# Tuning a nanobody against an EthD domain protein

The surface this nanobody covers on its target, a bacterial EthD domain-containing protein, runs across a helical face and onto neighbouring loops and strands. Nothing here was measured in a binding experiment: both the structures and the effects of mutations are computed predictions.

Target sequence: MARLLVMYRTPEDGTAFDRHYADTHIGLAAKMPGLRSYEISEGAVATPGGPADYRLVAILRFDDMAALKAALSSPEGQAAVEDVGRFATGGVDIYMFDDRPAQA

Starting nanobody: EVQLVESGGGVVQPGGSLRLSCAASGFTSRNLLMAWYRQAAGIERELIASILSDGFAYYVDSVKGRFTISRDNSENTMYLQMNSLRAEDTGLYYCARVDLGRYIKRYWGQGTLVTVSS

Folding the sequences together gives this model.
Amino acid sequence: MARLLVMYRTPEDGTAFDRHYADTHIGLAAKMPGLRSYEISEGAVATPGGPADYRLVAILRFDDMAALKAALSSPEGQAAVEDVGRFATGGVDIYMFDDRPAQA
Amino acid sequence: EVQLVESGGGVVQPGGSLRLSCAASGFTSRNLLMAWYRQAAGIERELIASILSDGFAYYVDSVKGRFTISRDNSENTMYLQMNSLRAEDTGLYYCARVDLGRYIKRYWGQGTLVTVSS
Repeated sequence: MARLLVMYRTPEDGTAFDRHYADTHIGLAAKMPGLRSYEISEGAVATPGGPADYRLVAILRFDDMAALKAALSSPEGQAAVEDVGRFATGGVDIYMFDDRPAQA
Repeated sequence: EVQLVESGGGVVQPGGSLRLSCAASGFTSRNLLMAWYRQAAGIERELIASILSDGFAYYVDSVKGRFTISRDNSENTMYLQMNSLRAEDTGLYYCARVDLGRYIKRYWGQGTLVTVSS
């Protein structure tokens, strides 16, 4: 499997961020081809030592890295990425990686 | 200042070929992807091909097998080789660039005109 991890840093206006994400961004991201699951954090993002400097964490799953890259490169993926610029005023960290079940 | 400059557009007969170039300058942020968009008269710009910074290429179905996108990171230039051109490929071709950083931002060139006519 492959995952796209998107970590949105604390925005200038948290209420505006939340509204745009819910009303617009989820719909755009959900259209990406090959998307198998799309999960987002609920409530505050924390560390064991206190609040984290992030508003929202999204985890998107694809069958493999090629499917993930094709989704990002697609018209739907580019529309979703363009939309990030409209609301992620504190910045964003984006990571891609292959994953597997951990085995002893 | 950041700049994207397209070149290579022109008039060509059906079945012909053109090679478009897009030179990027002034950018300091990490590049996620570059892309070619096409705009026919009276229609919104549409993606036709894109390329990630690592060279992964994507094509819409209508150009697969006819168009090849490539990039030269050392010269900060992207190319589109267009073969077997058709009348429906006529349009204004825009270079686009999306950079990563504190903010995601998309930049556009001015466009280069491709006319495919008999």

Residues are numbered sequentially along each chain, not by an antibody scheme. All mutations are in the nanobody, and each mutant is built on, and compared with, the best design so far.

## CDR2 and CDR3 along the helices

The first mutant changes Tyr58 to Glu and Arg106 to Gly. Tyr58, in the CDR2 loop, lies against target Ser73, Ser74 and Pro75, while Arg106, in CDR3, forms a salt bridge with target Glu82 and a hydrogen bond to the backbone of target Gln78. The pair is predicted to be strongly deleterious. Glu58 reaches only Ser73 and Gly106 makes no lasting contact, so lost packing is a likely cause.

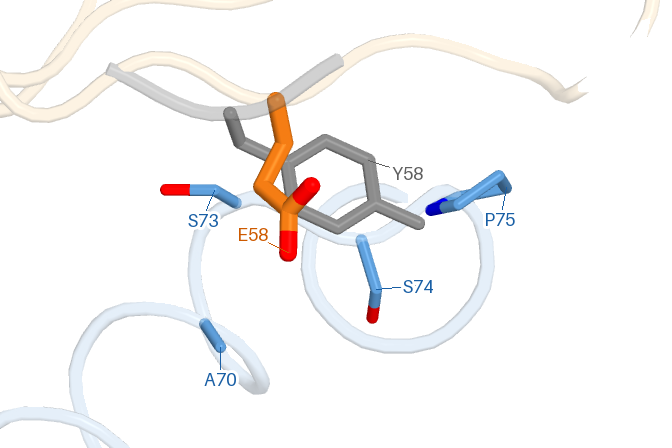
Tyr58 to Glu near target Ser73, Ser74 and Pro75, with the old side chain gray, the new one orange and target residues blue. Only one of the repeated predictions is pictured each time, with dashes for its possible hydrogen bonds; the text goes by what most predictions agree on, which may be fewer bonds.

Nanobody Ser50 hydrogen-bonds to the target's Gln78 and Ser73 backbone, and nanobody Asp54 forms a salt bridge with target Lys69. Changing Ser50 to Tyr and Asp54 to Arg is expected to reduce affinity sharply. No reliable binding mode emerges, perhaps because tyrosine crowds the interface and arginine repels the lysine.

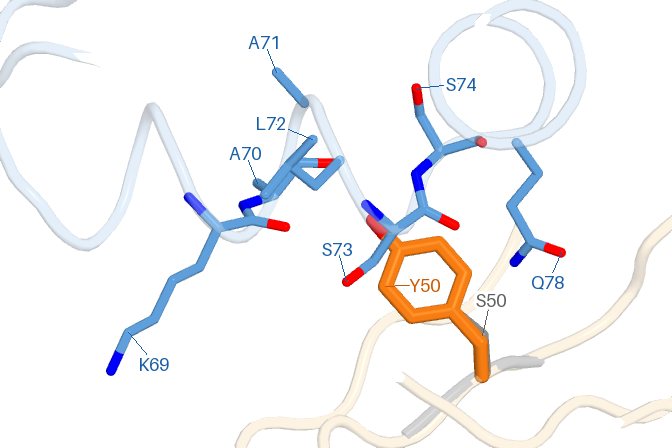
Ser50 to Tyr, overlaid on the earlier design's pose, near target Lys69, Ser73 and Gln78.

Next come Leu52 to His, where leucine rests on target Lys69, and Arg106 to Phe, at the salt bridge to target Glu82. The prediction is neutral. His52 still meets Lys69, and Phe106 lies against target Gln78, Val81 and Glu82, suggesting that this salt bridge is replaceable.

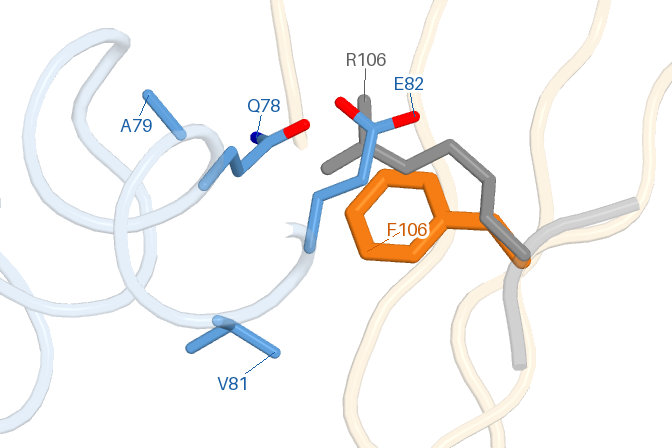
Arg106 to Phe beside target Gln78, Val81 and Glu82.

Phe56 to Asn and Tyr103 to Leu replace two rings, the first touching target Lys69 and Ala70, the second target Thr89. A large drop in affinity is expected. The complex cannot be modelled with confidence; one or both sites may need a broad aromatic face.

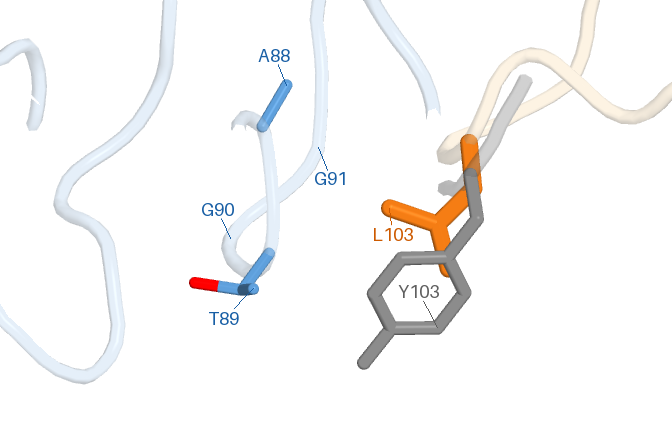
Tyr103 to Leu beside target Thr89, Gly90 and Gly91.

Tyr58 to Lys alters the contact with target Ser73 through Pro75, and comes with Gly101 to Ile, where glycine grazes target Val92. This is predicted to be highly deleterious. The nanobody's placement becomes uncertain, possibly through loss of the ring or new bulk in CDR3.

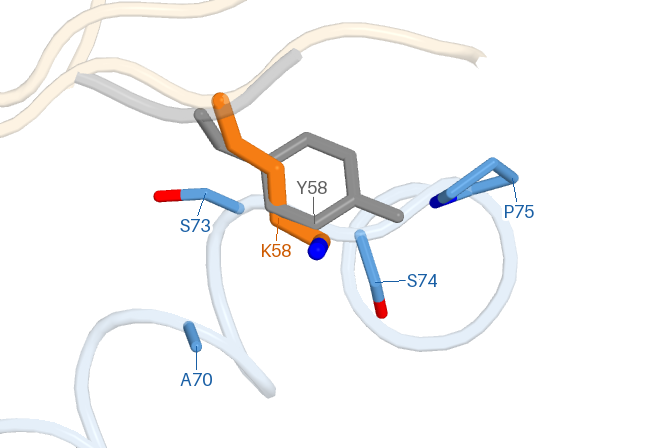
Tyr58 to Lys near target Ser73, Ser74 and Pro75.

Tyr58 to His and Arg106 to Ala revisit the contacts around target Pro75 and Glu82, respectively. The mutant is expected to reduce affinity. His58 keeps tyrosine's partners and nanobody Leu52 gains target Ser73, but Ala106 loses touch with the target. The smaller ring may pack less well, though the two effects cannot be separated.

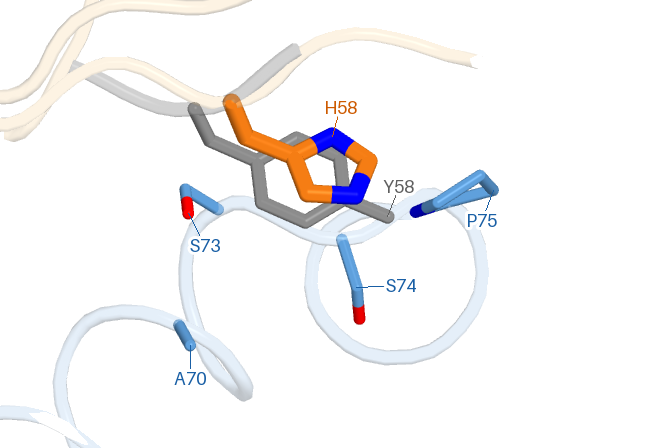
Tyr58 to His near target Ser73, Ser74 and Pro75.

## Around the target's Arg9, Gln78 and Lys69

Nanobody Arg102 sits near another positive charge, target Arg9, while nanobody Arg106 pairs with target Glu82. Mutating Arg102 to Thr and Arg106 to Ser is predicted to leave affinity about the same. Thr102 makes a backbone-to-backbone hydrogen bond with target Val92, and Ser106 only brushes Glu82. Relief of repulsion may offset the lost salt bridge, or neither may matter much.

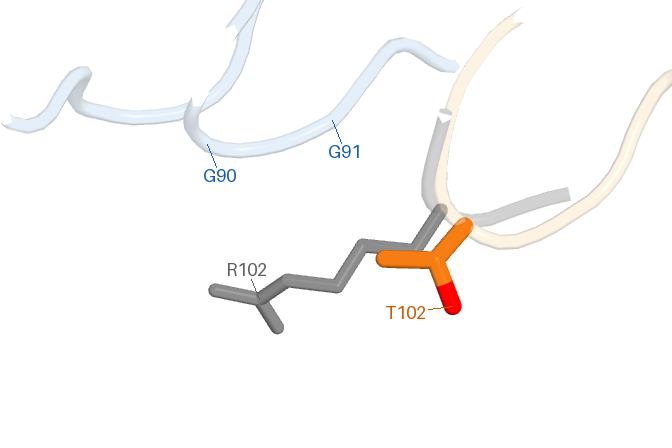
Arg102 to Thr beside target Gly90 and Gly91.

Leu33 to Asn changes a CDR1 residue resting on target Gln78, and Asp54 to Trp changes the partner of target Lys69. Together they are predicted to be strongly deleterious. There is no dependable structure to inspect, but losing the charge pair is one plausible cause.

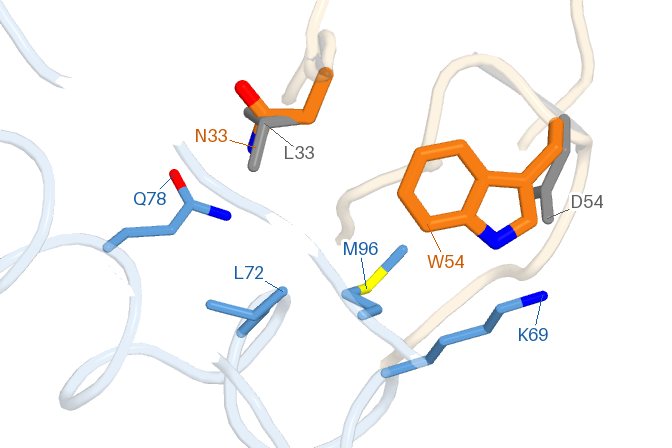
Leu33 to Asn and Asp54 to Trp, overlaid on the earlier design's pose, near target Lys69 and Gln78.

Leu33 to Ala and Arg106 to Thr shorten the side chains that meet target Gln78 and Glu82. The pair is expected to enhance affinity, making this the best design so far. Both new residues only skim their partners, and nanobody Tyr37 and Ser50 lose their hydrogen bonds to Gln78. However, nanobody Leu52 and Leu100 gain packing on target Ser73 and Ile94, respectively, so the smaller residues may let the nanobody settle differently.

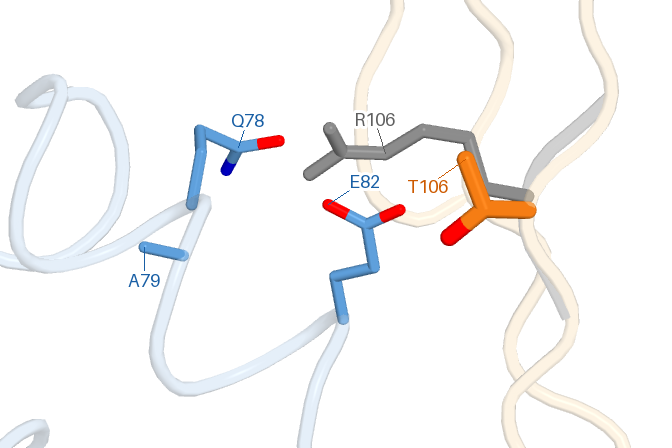
Arg106 to Thr beside target Gln78, Ala79 and Glu82.

On this new background, Tyr58 to Phe removes the hydroxyl from the ring over target Ser73 through Pro75, and Thr106 to Arg replaces a glancing contact with target Glu82. The predicted effect is deleterious. Phe58 keeps the same partners and the salt bridge returns, but, among other shifts, CDR3 loses packing on target Thr89 and Ile94. A salt bridge, it seems, does not guarantee a better overall fit.

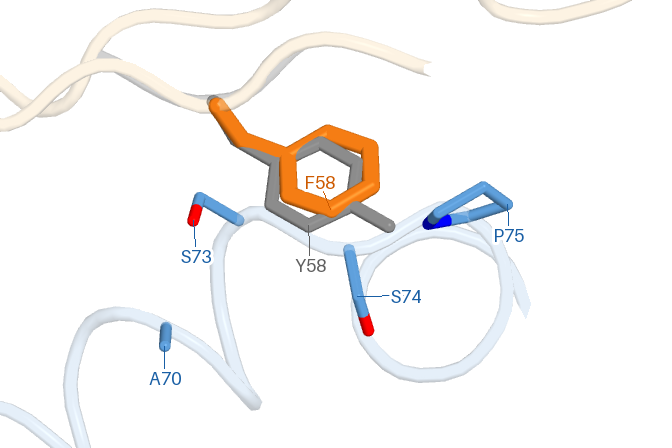
Tyr58 to Phe near target Ser73, Ser74 and Pro75.

Nanobody Leu52 now touches target Lys69 and Ser73, and nanobody Phe56 covers target Lys69 and Ala70. Changing Leu52 to Tyr and Phe56 to Glu is expected to reduce affinity greatly. The model finds no convincing arrangement. Lysine has a long hydrocarbon stem, which may suit a ring at 56 better than another acid.

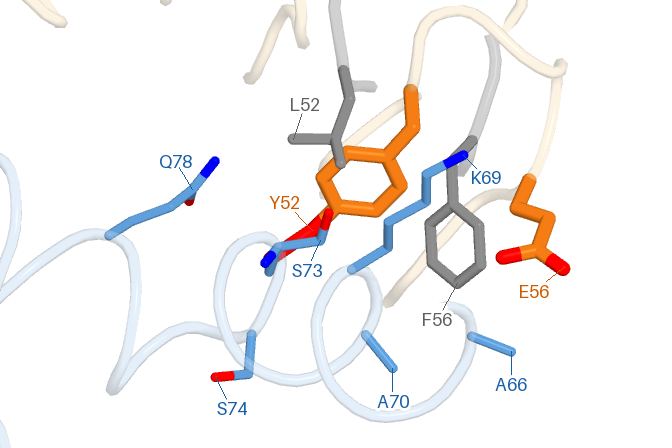
Leu52 to Tyr and Phe56 to Glu around target Lys69, Ala70 and Ser73.

In CDR1, Leu32 to Tyr and Ala33 to Leu replace residues that lightly brush target Gln78 and, for Leu32, target Val81. This is predicted to be beneficial, and both mutations join Thr106 in the best design so far. Leu33 packs against target Ser73 and Gln78, while Tyr32 has no persistent contact. Nanobody Leu47, Tyr58 and Val60 gain target Ser74, Ala70 and Pro75, respectively, as some other contacts fade. Tyr32 could act indirectly by shaping the loops.

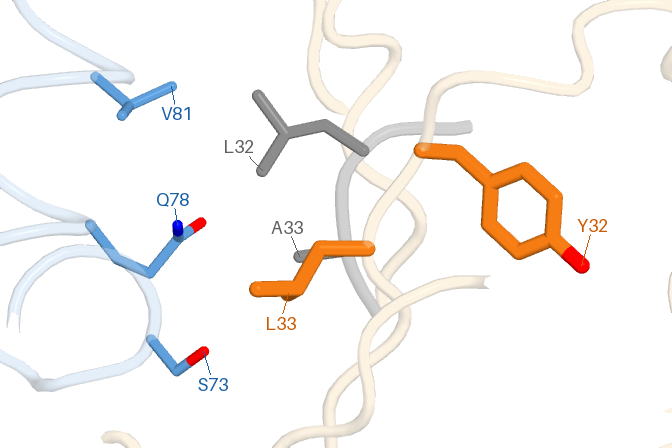
Ala33 to Leu and Leu32 to Tyr near target Ser73, Gln78 and Val81.

Leu33 to Tyr changes that contact with target Ser73 and Gln78, alongside Leu52 to Glu at target Lys69. Predicted affinity falls steeply. Tyr33 hydrogen-bonds to Gln78, but Glu52 hardly reaches Lys69, and nanobody Ser50 loses its bond to the Ser73 backbone. The new polar groups probably fail to repay the lost packing.

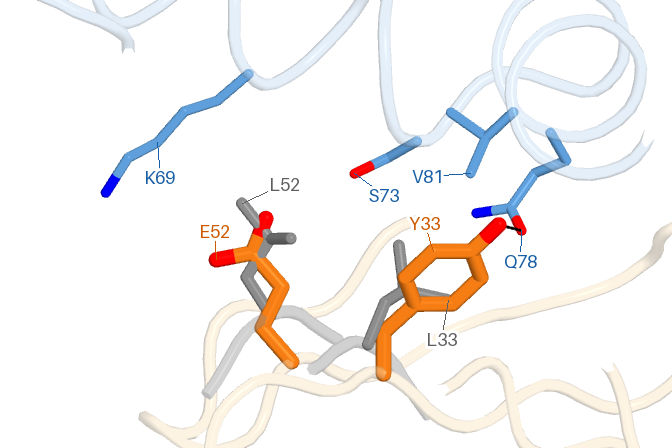
Leu33 to Tyr and Leu52 to Glu near target Lys69, Ser73 and Gln78.

## The glycine loop and the helical face

Nanobody Tyr103 now lies on target Gly90 and Gly91, and nanobody Gly101 grazes target Val92. Gly101 to Asp with Tyr103 to Phe is predicted to be neutral and is not kept. Both positions retain their contacts, although nanobody Arg102 loses a hydrogen bond to the Gly90 backbone. The hydroxyl at 103 appears dispensable.

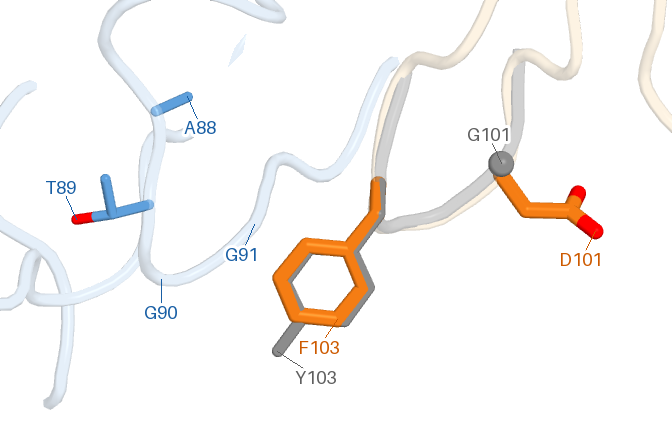
Tyr103 to Phe and Gly101 to Asp near target Thr89, Gly90 and Gly91.

Phe56 to Val and Tyr58 to Met put aliphatic side chains in place of the rings that cover target Lys69, Ala70 and Ser73 through Pro75. This is expected to reduce affinity substantially. Val56 keeps only Lys69, and Met58 only Ser73 and Ser74, suggesting that hydrophobicity without the ring shape is not enough.

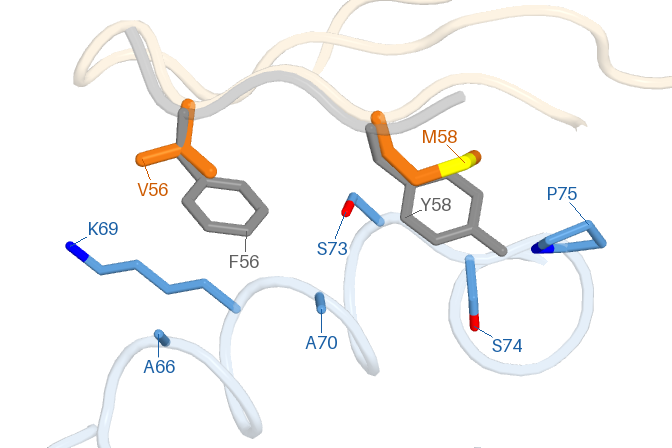
Tyr58 to Met and Phe56 to Val near target Lys69, Ala70, Ser73 and Pro75.

Another mutant combines Phe56 to His, over target Lys69 and Ala70, with Tyr103 to Ser, over target Gly90 and Gly91. The prediction is strongly deleterious. His56 loses Ala70 and Ser103 makes no stable contact, which probably loosens both patches.

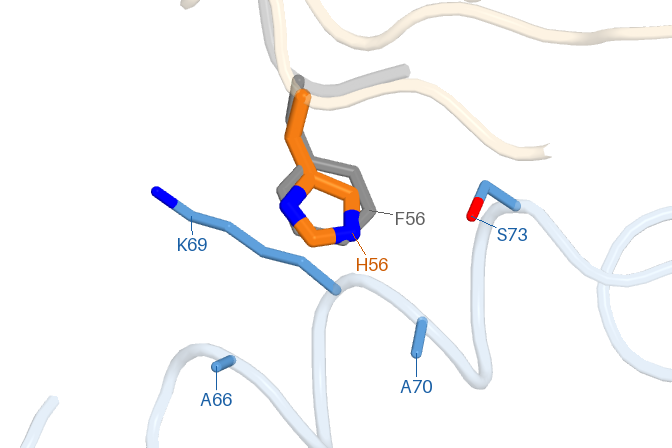
Phe56 to His beside target Ala66, Lys69 and Ala70.

Asp54 to Tyr and Tyr103 to Asp exchange the acid paired with target Lys69 and the ring on the target's glycines. Affinity is expected to be much reduced. The binding geometry is unresolved, but the swap removes a charge partner for Lys69 and offers the glycine loop a charge with little packing surface.

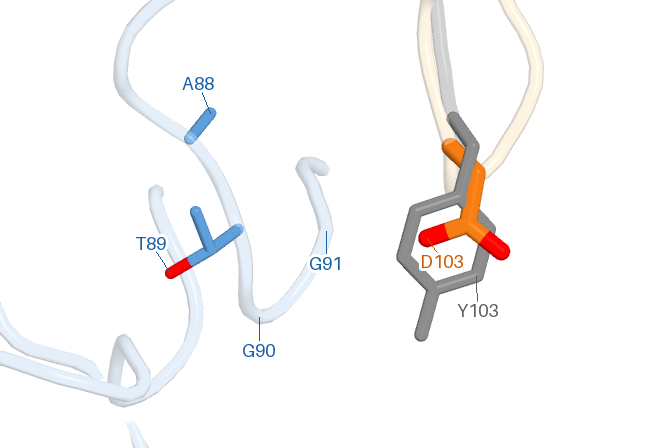
Tyr103 to Asp beside target Thr89, Gly90 and Gly91.

Ala57 to Ile changes a residue with no regular target contact, while Tyr103 to Phe trims the ring on target Gly90 and Gly91. The combination is expected to enhance affinity and becomes the best design so far. Ile57 also stays clear of the target, Phe103 keeps both glycines, and nanobody Ser50 loses its hydrogen bond to target Ser73. These contacts do not explain the gain.

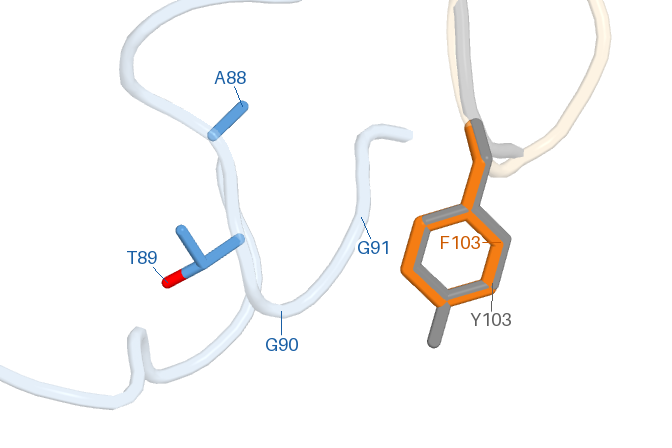
Tyr103 to Phe beside target Thr89, Gly90 and Gly91.

Phe56 to Trp enlarges the ring on target Lys69 and Ala70, and Ile104 to Tyr enlarges the residue among target Val81, Val84, Gly85 and Val92. The pair is predicted to be highly deleterious. Trp56 adds target Ser73, Tyr104 trades Gly85 for target Ile94, and nanobody Tyr58 and Arg102 lose target Ala70 and Gly91, respectively. The extra bulk may displace well-seated neighbours.

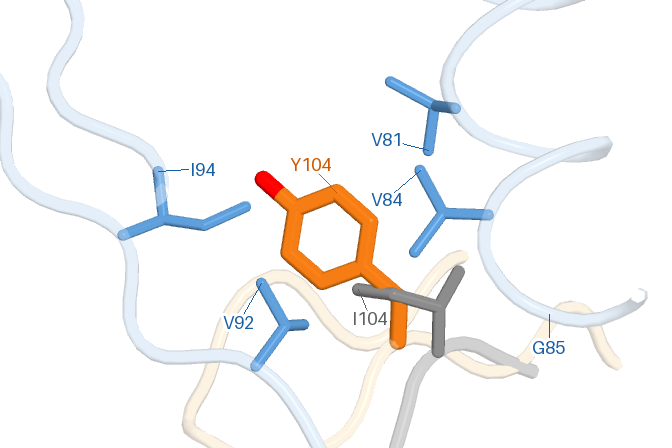
Ile104 to Tyr among target Val81, Val84, Val92 and Ile94.

## What this surface wants

The best design overall differs from the start by Leu32 to Tyr, Ala57 to Ile, Tyr103 to Phe and Arg106 to Thr, a set expected to enhance affinity greatly.

Final nanobody: EVQLVESGGGVVQPGGSLRLSCAASGFTSRNYLMAWYRQAAGIERELIASILSDGFIYYVDSVKGRFTISRDNSENTMYLQMNSLRAEDTGLYYCARVDLGRFIKTYWGQGTLVTVSS

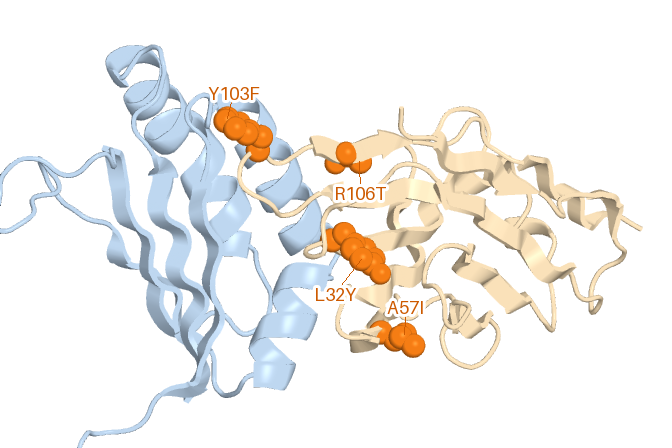
The final complex, with the target pale blue, the nanobody pale orange and side chains that differ from the start as orange spheres.

On the helical face, the predictions favor nanobody Phe56 and Tyr58 spread over target Lys69, Ala70 and Ser73 through Pro75. Nanobody Asp54 supplies a charge partner for Lys69, while the nanobody's Leu33, Leu47, Leu52 and Val60 add hydrophobic packing. In CDR3, they favor an aromatic ring at 103 against target Gly90 and Gly91, and the branched, hydrophobic Ile104 among the target's valines. A small threonine serves at nanobody position 106, with no need for a salt bridge to target Glu82.

The predictions disfavor replacing Phe56 or Tyr58, even with other rings, as well as removing the acid at 54 or the ring at 103, or adding bulk at 50 or 104. Because the mutations came in pairs, these preferences for single positions remain inferences.